# Fitting a nanobody to a fungal CoA-binding domain

How does a binder grip a surface where acidic and basic side chains lie among small hydrophobic patches and exposed backbone? Each polar group it buries loses water and needs a new partner, while the nonpolar patches need a matching shape. That is the problem posed by this site on a CoA-binding domain-containing protein from Agaricomycetes.

Target sequence: MSTAAIQKLFISSPRFAVLGASVDRSKYGNKVLRWYQTHQLPVVPINPKVEEIEGINTLAALEDLDKPTETSLSIITPPAVTLAALEKVKSLGIPAVWIQPGAADDAVAQYVVENNLAEKVVYGGPCILVLGERLLAQSRL

Starting nanobody: QLQLVESGGGLVQAGGSMRLSCAASRNVSDLDPGWHRQAPGKQRELVAKISKRGIRFADSVKGRFTISRDNTKNTVYLQMNSLKVEDTAVYYCAAREDKNFIMYWGQGTQVTVSS

Structure prediction before any mutation:
Amino acid sequence: MSTAAIQKLFISSPRFAVLGASVDRSKYGNKVLRWYQTHQLPVVPINPKVEEIEGINTLAALEDLDKPTETSLSIITPPAVTLAALEKVKSLGIPAVWIQPGAADDAVAQYVVENNLAEKVVYGGPCILVLGERLLAQSRL
Amino acid sequence: QLQLVESGGGLVQAGGSMRLSCAASRNVSDLDPGWHRQAPGKQRELVAKISKRGIRFADSVKGRFTISRDNTKNTVYLQMNSLKVEDTAVYYCAAREDKNFIMYWGQGTQVTVSS
Repeated sequence: MSTAAIQKLFISSPRFAVLGASVDRSKYGNKVLRWYQTHQLPVVPINPKVEEIEGINTLAALEDLDKPTETSLSIITPPAVTLAALEKVKSLGIPAVWIQPGAADDAVAQYVVENNLAEKVVYGGPCILVLGERLLAQSRL
Repeated sequence: QLQLVESGGGLVQAGGSMRLSCAASRNVSDLDPGWHRQAPGKQRELVAKISKRGIRFADSVKGRFTISRDNTKNTVYLQMNSLKVEDTAVYYCAAREDKNFIMYWGQGTQVTVSS
């Protein structure tokens, strides 16, 4: 699929989770969570150390998702943590992933290609804060 | 599907009190209700919430505000005492449905605290 088709697949998800969510409003993990809230999209923050972010109870781990096959994943983590999360994507049946700028390195990119995840993973530069509103407007037609 | 409608906002003198109400369109005993506020030029912030983990307040309002709910009337209240000029904001009722990852919002009610 094209990059645009993968982005469309992602934004059409019924639910979202934010891995790397943060209480710190200057961090992208907080800004992305608030982007979902502002657009009234169903979202849960994932953070192993904090029980609440922006008024929302967190999940401690990706494995705590009750319906992972209906939940697409925003990733805002250091690349090593991103890689660990990608290793779980296929077995959990997560339909689409959006890796934010800075959350992927060459090892992450190689893993995506070698493990046949390229059809459902946005990586390599696209930012949901830049593209997401336009993608939502197109999906609601 | 849930609608939330705030009432009780308005103008009040510093040091005064005001009670905000949030009417829900259905029973909300299964949700986590709360109040957020947004002052001019600032980002929306949590003021108070009720969850299974207890009641939580922003540091700036602790000891001055209380939150309660009446599930028989599908209503959530914010009692604001000892109001300060910096409490001036649009106050939004919110209700979180953790099971489905949904946050419901009201339209907001203006609270203005004059010195």

The structures, and the direction of every change in binding, come from computation and have not been checked by experiment. Residues are numbered sequentially along each chain, not by an antibody scheme. Each mutant is built on and compared with the best design so far, called the parent.

At the start, the binder's CDR2 loop sets Lys49, Arg53 and Arg56 against target Glu51 and Glu52. In CDR3, Phe101 rests on target Arg15, Pro42, Val43, Val44 and Leu65, and pairs its backbone with that of Val43.

## The middle of CDR3

What does D98P + K99D + I102L do? Predicted affinity falls sharply. In the parent, binder Asp98 hydrogen-bonds to target Asn57, the Lys99 backbone bonds to target Arg15, and Ile102 lies against target Pro42. The mutant cannot be placed reliably on the target. Proline restricts the backbone and K99D reverses a charge, but no single replacement can be blamed.

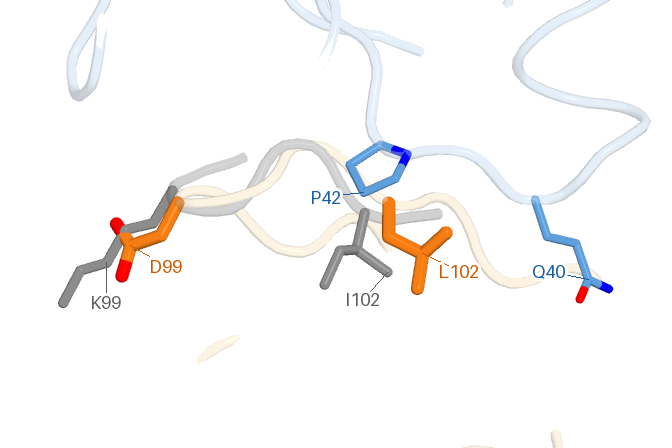
K99D + I102L beside target Gln40 and Pro42, with old side chains in gray, new ones in orange and target residues in blue. Throughout, dashed lines are the polar contacts of just the one model drawn; the description keeps to bonds found in a majority of the models.

How does K99R + I102L fare? It is computed to be strongly unfavorable. Both replacements preserve chemical character, yet no dependable binding arrangement emerges to compare with the parent's contacts at target Arg15 and Pro42. I102L is common to both mutants so far, which makes it a suspect without proving it responsible.

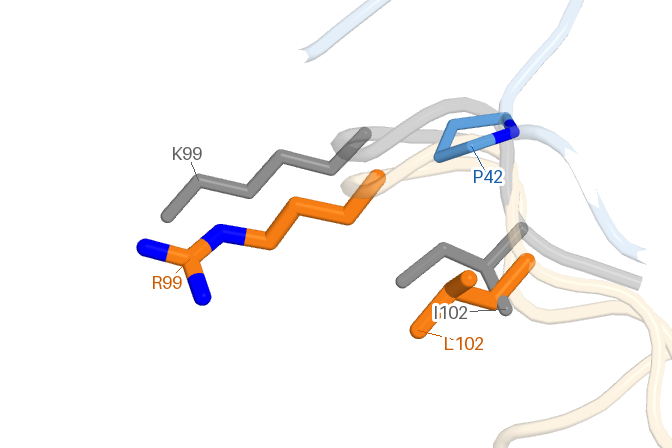
K99R + I102L with target Pro42.

## CDR3 along target Val43 and Ile56

What happens with R96Q alone? The modelled interface deteriorates greatly. Binder Arg96 touches target Ile56 and hydrogen-bonds to the backbone of Val43. The shorter glutamine keeps Ile56 but turns to target Asn57, bonding to its backbone. The binder shifts, losing hydrogen bonds to target Arg25 and Glu51 as well as the contact between its Phe101 and target Pro42. The link to Val43 may help hold this parent in place.

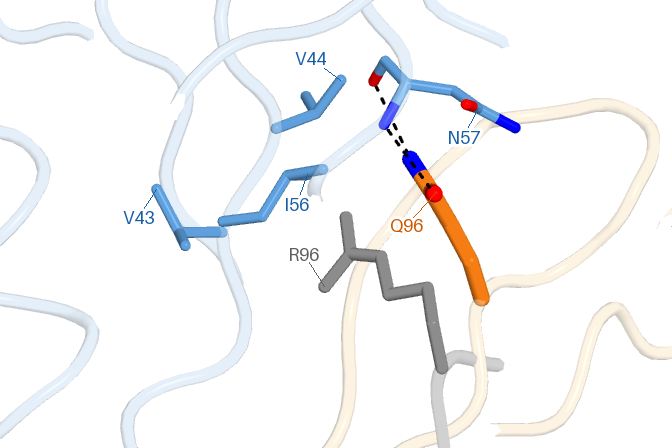
R96Q among target Val43, Val44, Ile56 and Asn57.

And R96Q + F101Y? This pair is expected to reduce affinity, though less severely than R96Q alone. Binder Tyr101 retains the contacts of phenylalanine and adds a hydrogen bond to the backbone of target Asp66, while binder Asn100 gains one to target Lys67. The extra hydroxyl seems to repay part of the cost of Gln96.

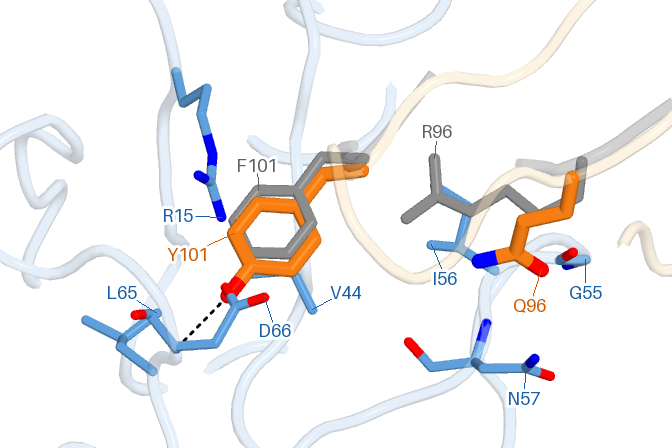
R96Q + F101Y with target Arg15, Val44, Ile56, Asn57, Leu65 and Asp66.

Where does R96Q + F101Y + I102R lead? By the model, this mutant is far less likely to bind. Binder Tyr101 still bonds to target Asp66, but Arg102 only grazes target Pro42, where isoleucine sat snugly, and binder Lys49 loses its salt bridge to target Glu52. Only I102R separates this mutant from the previous one, suggesting that a long, charged side chain suits the proline's nonpolar ring poorly.

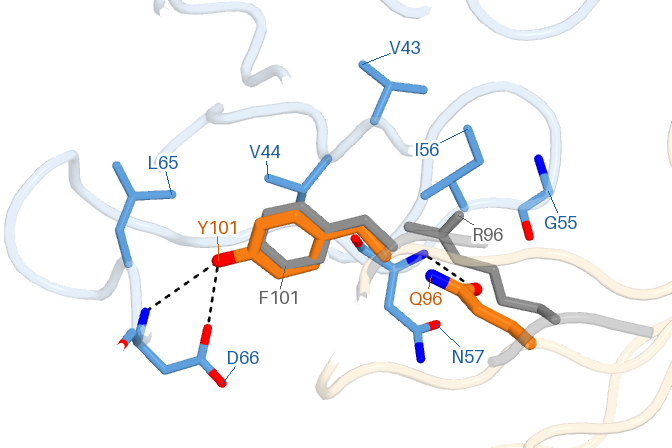
R96Q + F101Y in the triple mutant, with target Val43, Val44, Ile56, Asn57, Leu65 and Asp66.

What about R96Q + M103A? Predicted affinity rises, and this mutant becomes the parent. Binder Met103 only brushes target Gln37, Gly55 and Ile56, whereas Ala103 settles against Ile56 and forms a backbone hydrogen bond with Val43. The binder shifts, gaining bonds to target Gln37 and Asp66 while giving up some others.

Since R96Q alone is unfavorable, M103A makes the difference in this background. A likely explanation is that the small side chain lets the main chain approach the target strand and take over the bond to Val43 that Arg96 supplied.

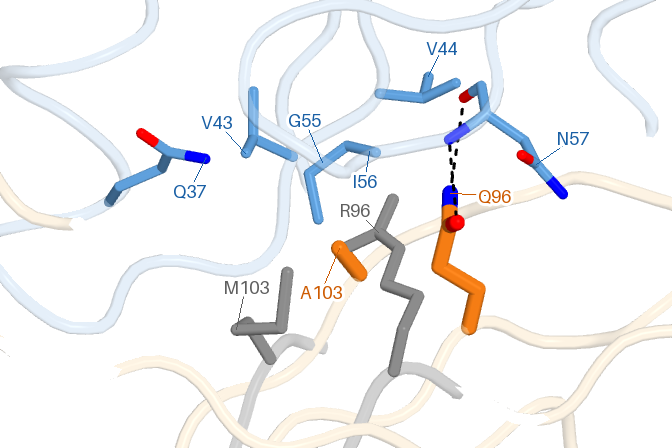
R96Q + M103A with target Gln37, Val43, Val44, Gly55, Ile56 and Asn57.

How does this parent respond to R53N + I102W? The modelled interface deteriorates markedly. Binder Asn53 has no lasting contact to replace the salt bridge from Arg53 to target Glu51. Binder Ile102 lay on target Arg15, Pro42 and Val44, but the bulkier tryptophan ends up on Gly55 and Ile56 as the binder moves. Lost charge pairing, added bulk or both could be responsible.

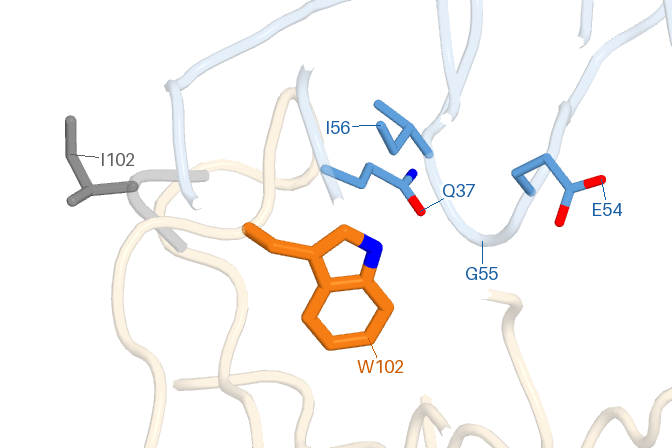
I102W near target Gln37, Glu54, Gly55 and Ile56, with the old binder superimposed on the new pose.

What follows from Q96Y + A103F? Predicted affinity drops steeply, and the mutant has no trustworthy position on the target. In the parent, binder Gln96 and Ala103 both touch target Ile56. Two aromatic rings may crowd that space and prevent the backbone pairing with target Val43.

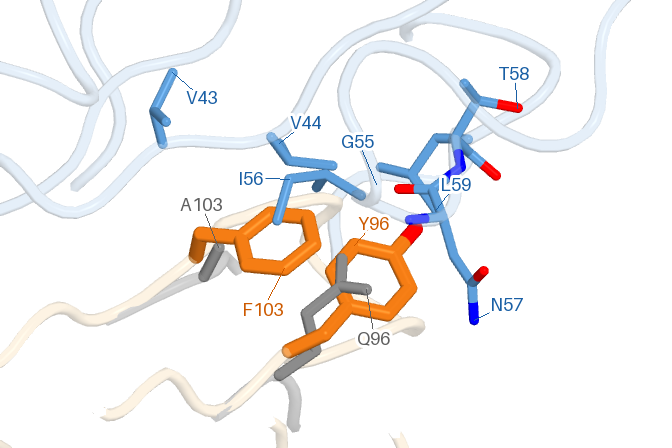
Q96Y + A103F overlaid on the parent's pose, with target Val43, Val44 and Gly55 through Leu59.

What does Q96H bring? The replacement is computed to be favorable and is carried forward with Ala103. Binder His96 hydrogen-bonds to the backbone of target Gly55, replacing glutamine's contacts with Ile56 and Asn57. The binder shifts again, losing some contacts but bringing its framework residue Gln43 against Lys31 and Arg34 on a target helix. The benefit may owe as much to this repositioning as to the histidine's own bond.

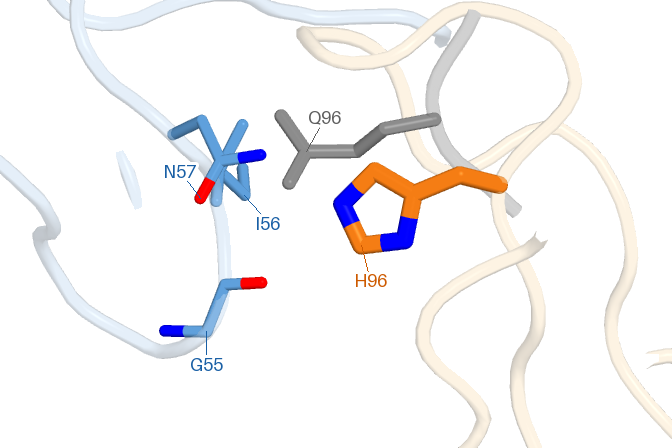
Q96H beside target Gly55, Ile56 and Asn57.

## Charges near target Asn57 and Arg15

Does K99R matter on its own? It is expected to reduce affinity. Binder residue 99 bonds to target Asn57 through its backbone whether it is lysine or arginine, so the contacts do not explain the loss.

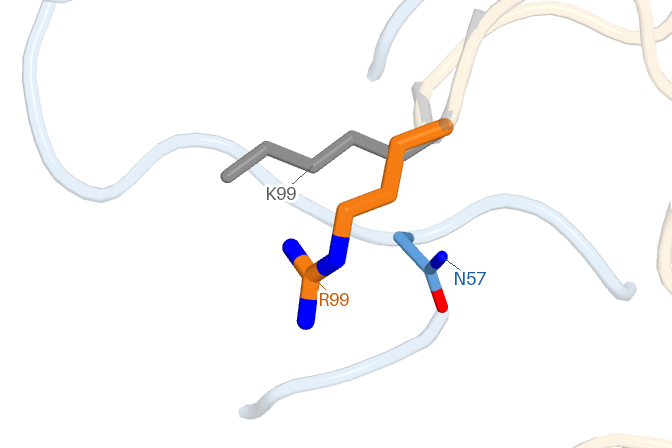
K99R next to target Asn57.

What is the effect of D32L + D98I? The model makes this mutant much less likely to bind, and finds no reliable placement for it. In the parent, Asp32 of CDR1 scarcely reaches target Asn57, while binder Asp98 forms a salt bridge with target Arg15 but also lies near the negative Asp66. Isoleucine would remove the attraction along with the repulsion, although its effect cannot be separated from that of D32L.

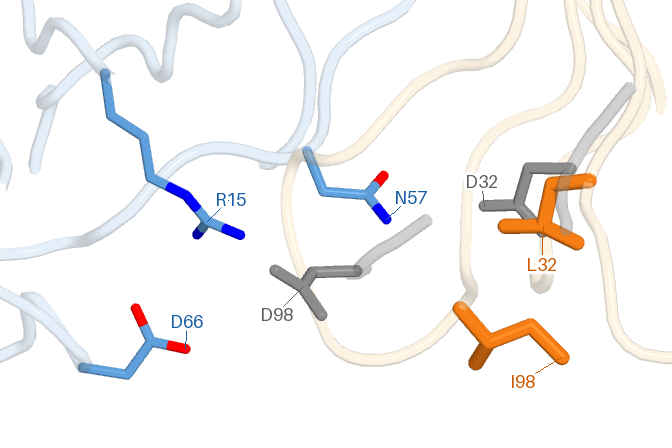
D32L + D98I overlaid on the parent's pose, with target Arg15, Asn57 and Asp66.

## CDR2, CDR3 and the target's acidic loops

How does K49H + H96Q + F101Y turn out? The modelled interface improves, making this the new parent. Binder His49 keeps contact with target Gly55 but gives up lysine's hydrogen bonds and its salt bridge to Glu52. Binder Gln96 rests on target Ile56. Compared with the parent's phenylalanine, Tyr101 adds contact with target Leu65, backbone pairing with Val43, and hydrogen bonds to both the backbone and side chain of Asp66.

Nearby, binder Asp98 bonds to target Asn57 and is no longer close to Asp66, while binder Asn100 reaches target Lys67. A contribution from tyrosine would agree with its earlier behavior, but the gain belongs to the three replacements together.

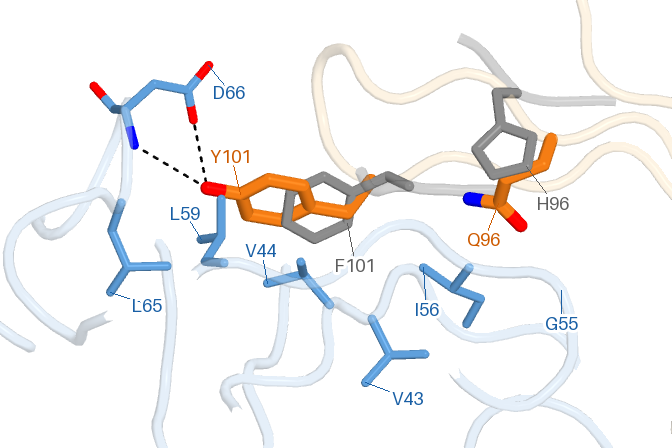
H96Q + F101Y with target Val43, Val44, Gly55, Ile56, Leu65 and Asp66.

What does H49D do? It is computed to be highly unfavorable. Binder Asp49 loses histidine's contact with target Gly55, and the binder shifts so that its Gln43 leaves target Lys31 and Arg34. Position 49 lies near target Glu52, so repulsion could explain why lysine and histidine are accommodated here and aspartate is not.

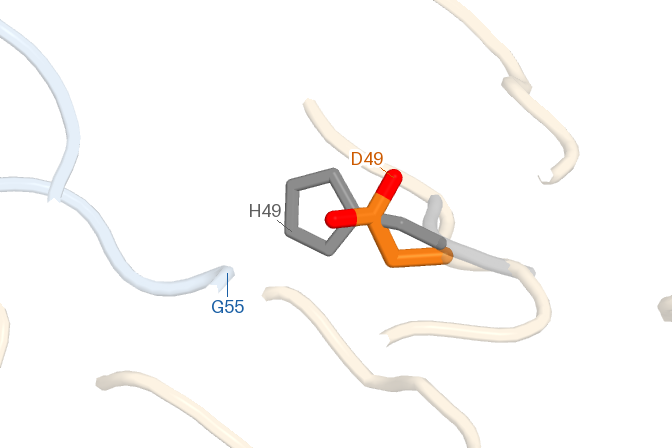
H49D near target Gly55, with the old binder superimposed on the new pose.

And what of H49K + R53D? Predicted affinity falls a long way. In the parent, binder Arg53 forms salt bridges with target Glu51 and Glu52 and hydrogen-bonds to Asn57. The mutant docks differently, with neither Lys49 nor Asp53 in sustained contact. Earlier parents carried Lys49, so the charge reversal facing two glutamates is the likelier cause, though it is not tested alone.

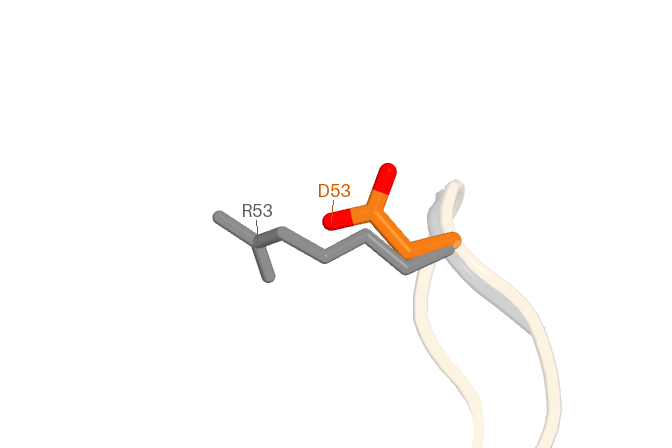
R53D with the old binder superimposed on the new pose and no target residue near enough to draw.

What comes of S51T + K52F + N100I? The combination is expected to reduce affinity greatly. Before and after, binder residue 51 only skims target Glu52, and binder residue 52 has no stable contact. The clearest change is at binder Asn100, whose hydrogen bonds to target Arg15 and Lys67 give way to an isoleucine resting on Val44. Binder Asp98 also releases target Asn57. Losing this polar network is a plausible cause, but the CDR2 replacements may contribute.

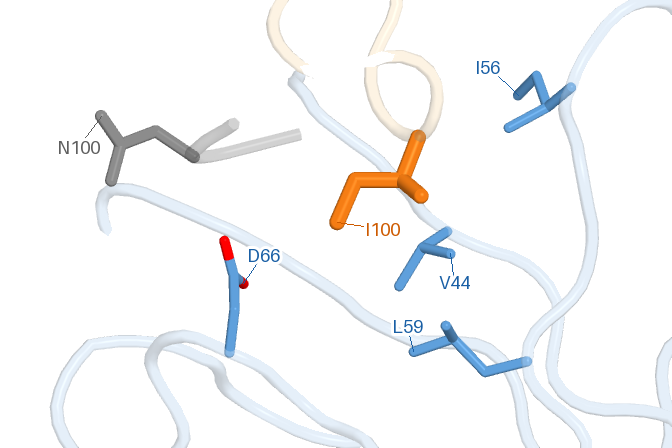
N100I with target Val44, Ile56, Leu59 and Asp66, the old binder superimposed on the new pose.

## The whole interface

The best design carries K49H + R96Q + F101Y + M103A. Its predicted affinity is far above that of the starting nanobody, and its interface is modelled with confidence.

Final sequence: QLQLVESGGGLVQAGGSMRLSCAASRNVSDLDPGWHRQAPGKQRELVAHISKRGIRFADSVKGRFTISRDNTKNTVYLQMNSLKVEDTAVYYCAAQEDKNYIAYWGQGTQVTVSS

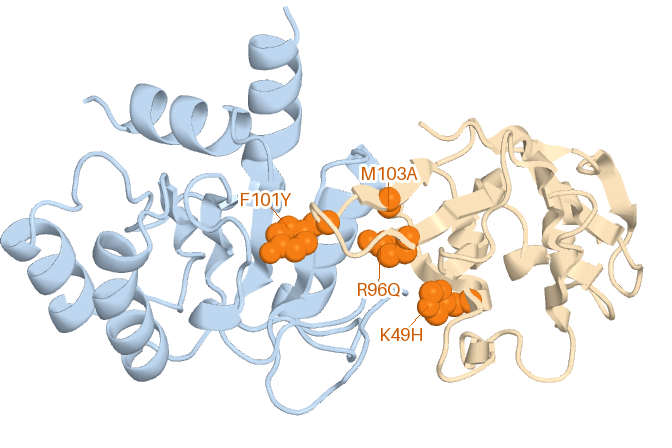
The final complex, with the target in pale blue, the binder in pale orange and side chains that differ from the start as orange spheres.

What, then, does this target want? The predictions favor a CDR3 lying close along the target strand at Val43. Binder position 101 suits tyrosine, whose ring covers the patch around target Pro42, Val44 and Leu65 and whose hydroxyl can reach Asp66. Position 103 suits a small residue, and with alanine there, glutamine or histidine is accommodated at 96. Polar Asp98 and Asn100 provide partners for target Asn57, Arg15 and Lys67.

In CDR2, the predictions favor a positive Arg53 facing target Glu51 and Glu52, with histidine or lysine at 49. The framework also takes part: binder Gln43 through Leu46 meet target Arg25, Lys31, Arg34, Thr38 and Glu54, and binder Trp105 lies on target Gln37 and Gln40.

The predictions argue against aspartate at binder position 49 and arginine at 99 or 102. With less certainty, because the replacements came in groups, they also disfavor removing the positive charge at 53, placing large aromatic rings at both 96 and 103, making 98 or 100 hydrophobic, and exchanging Ile102 for leucine or tryptophan.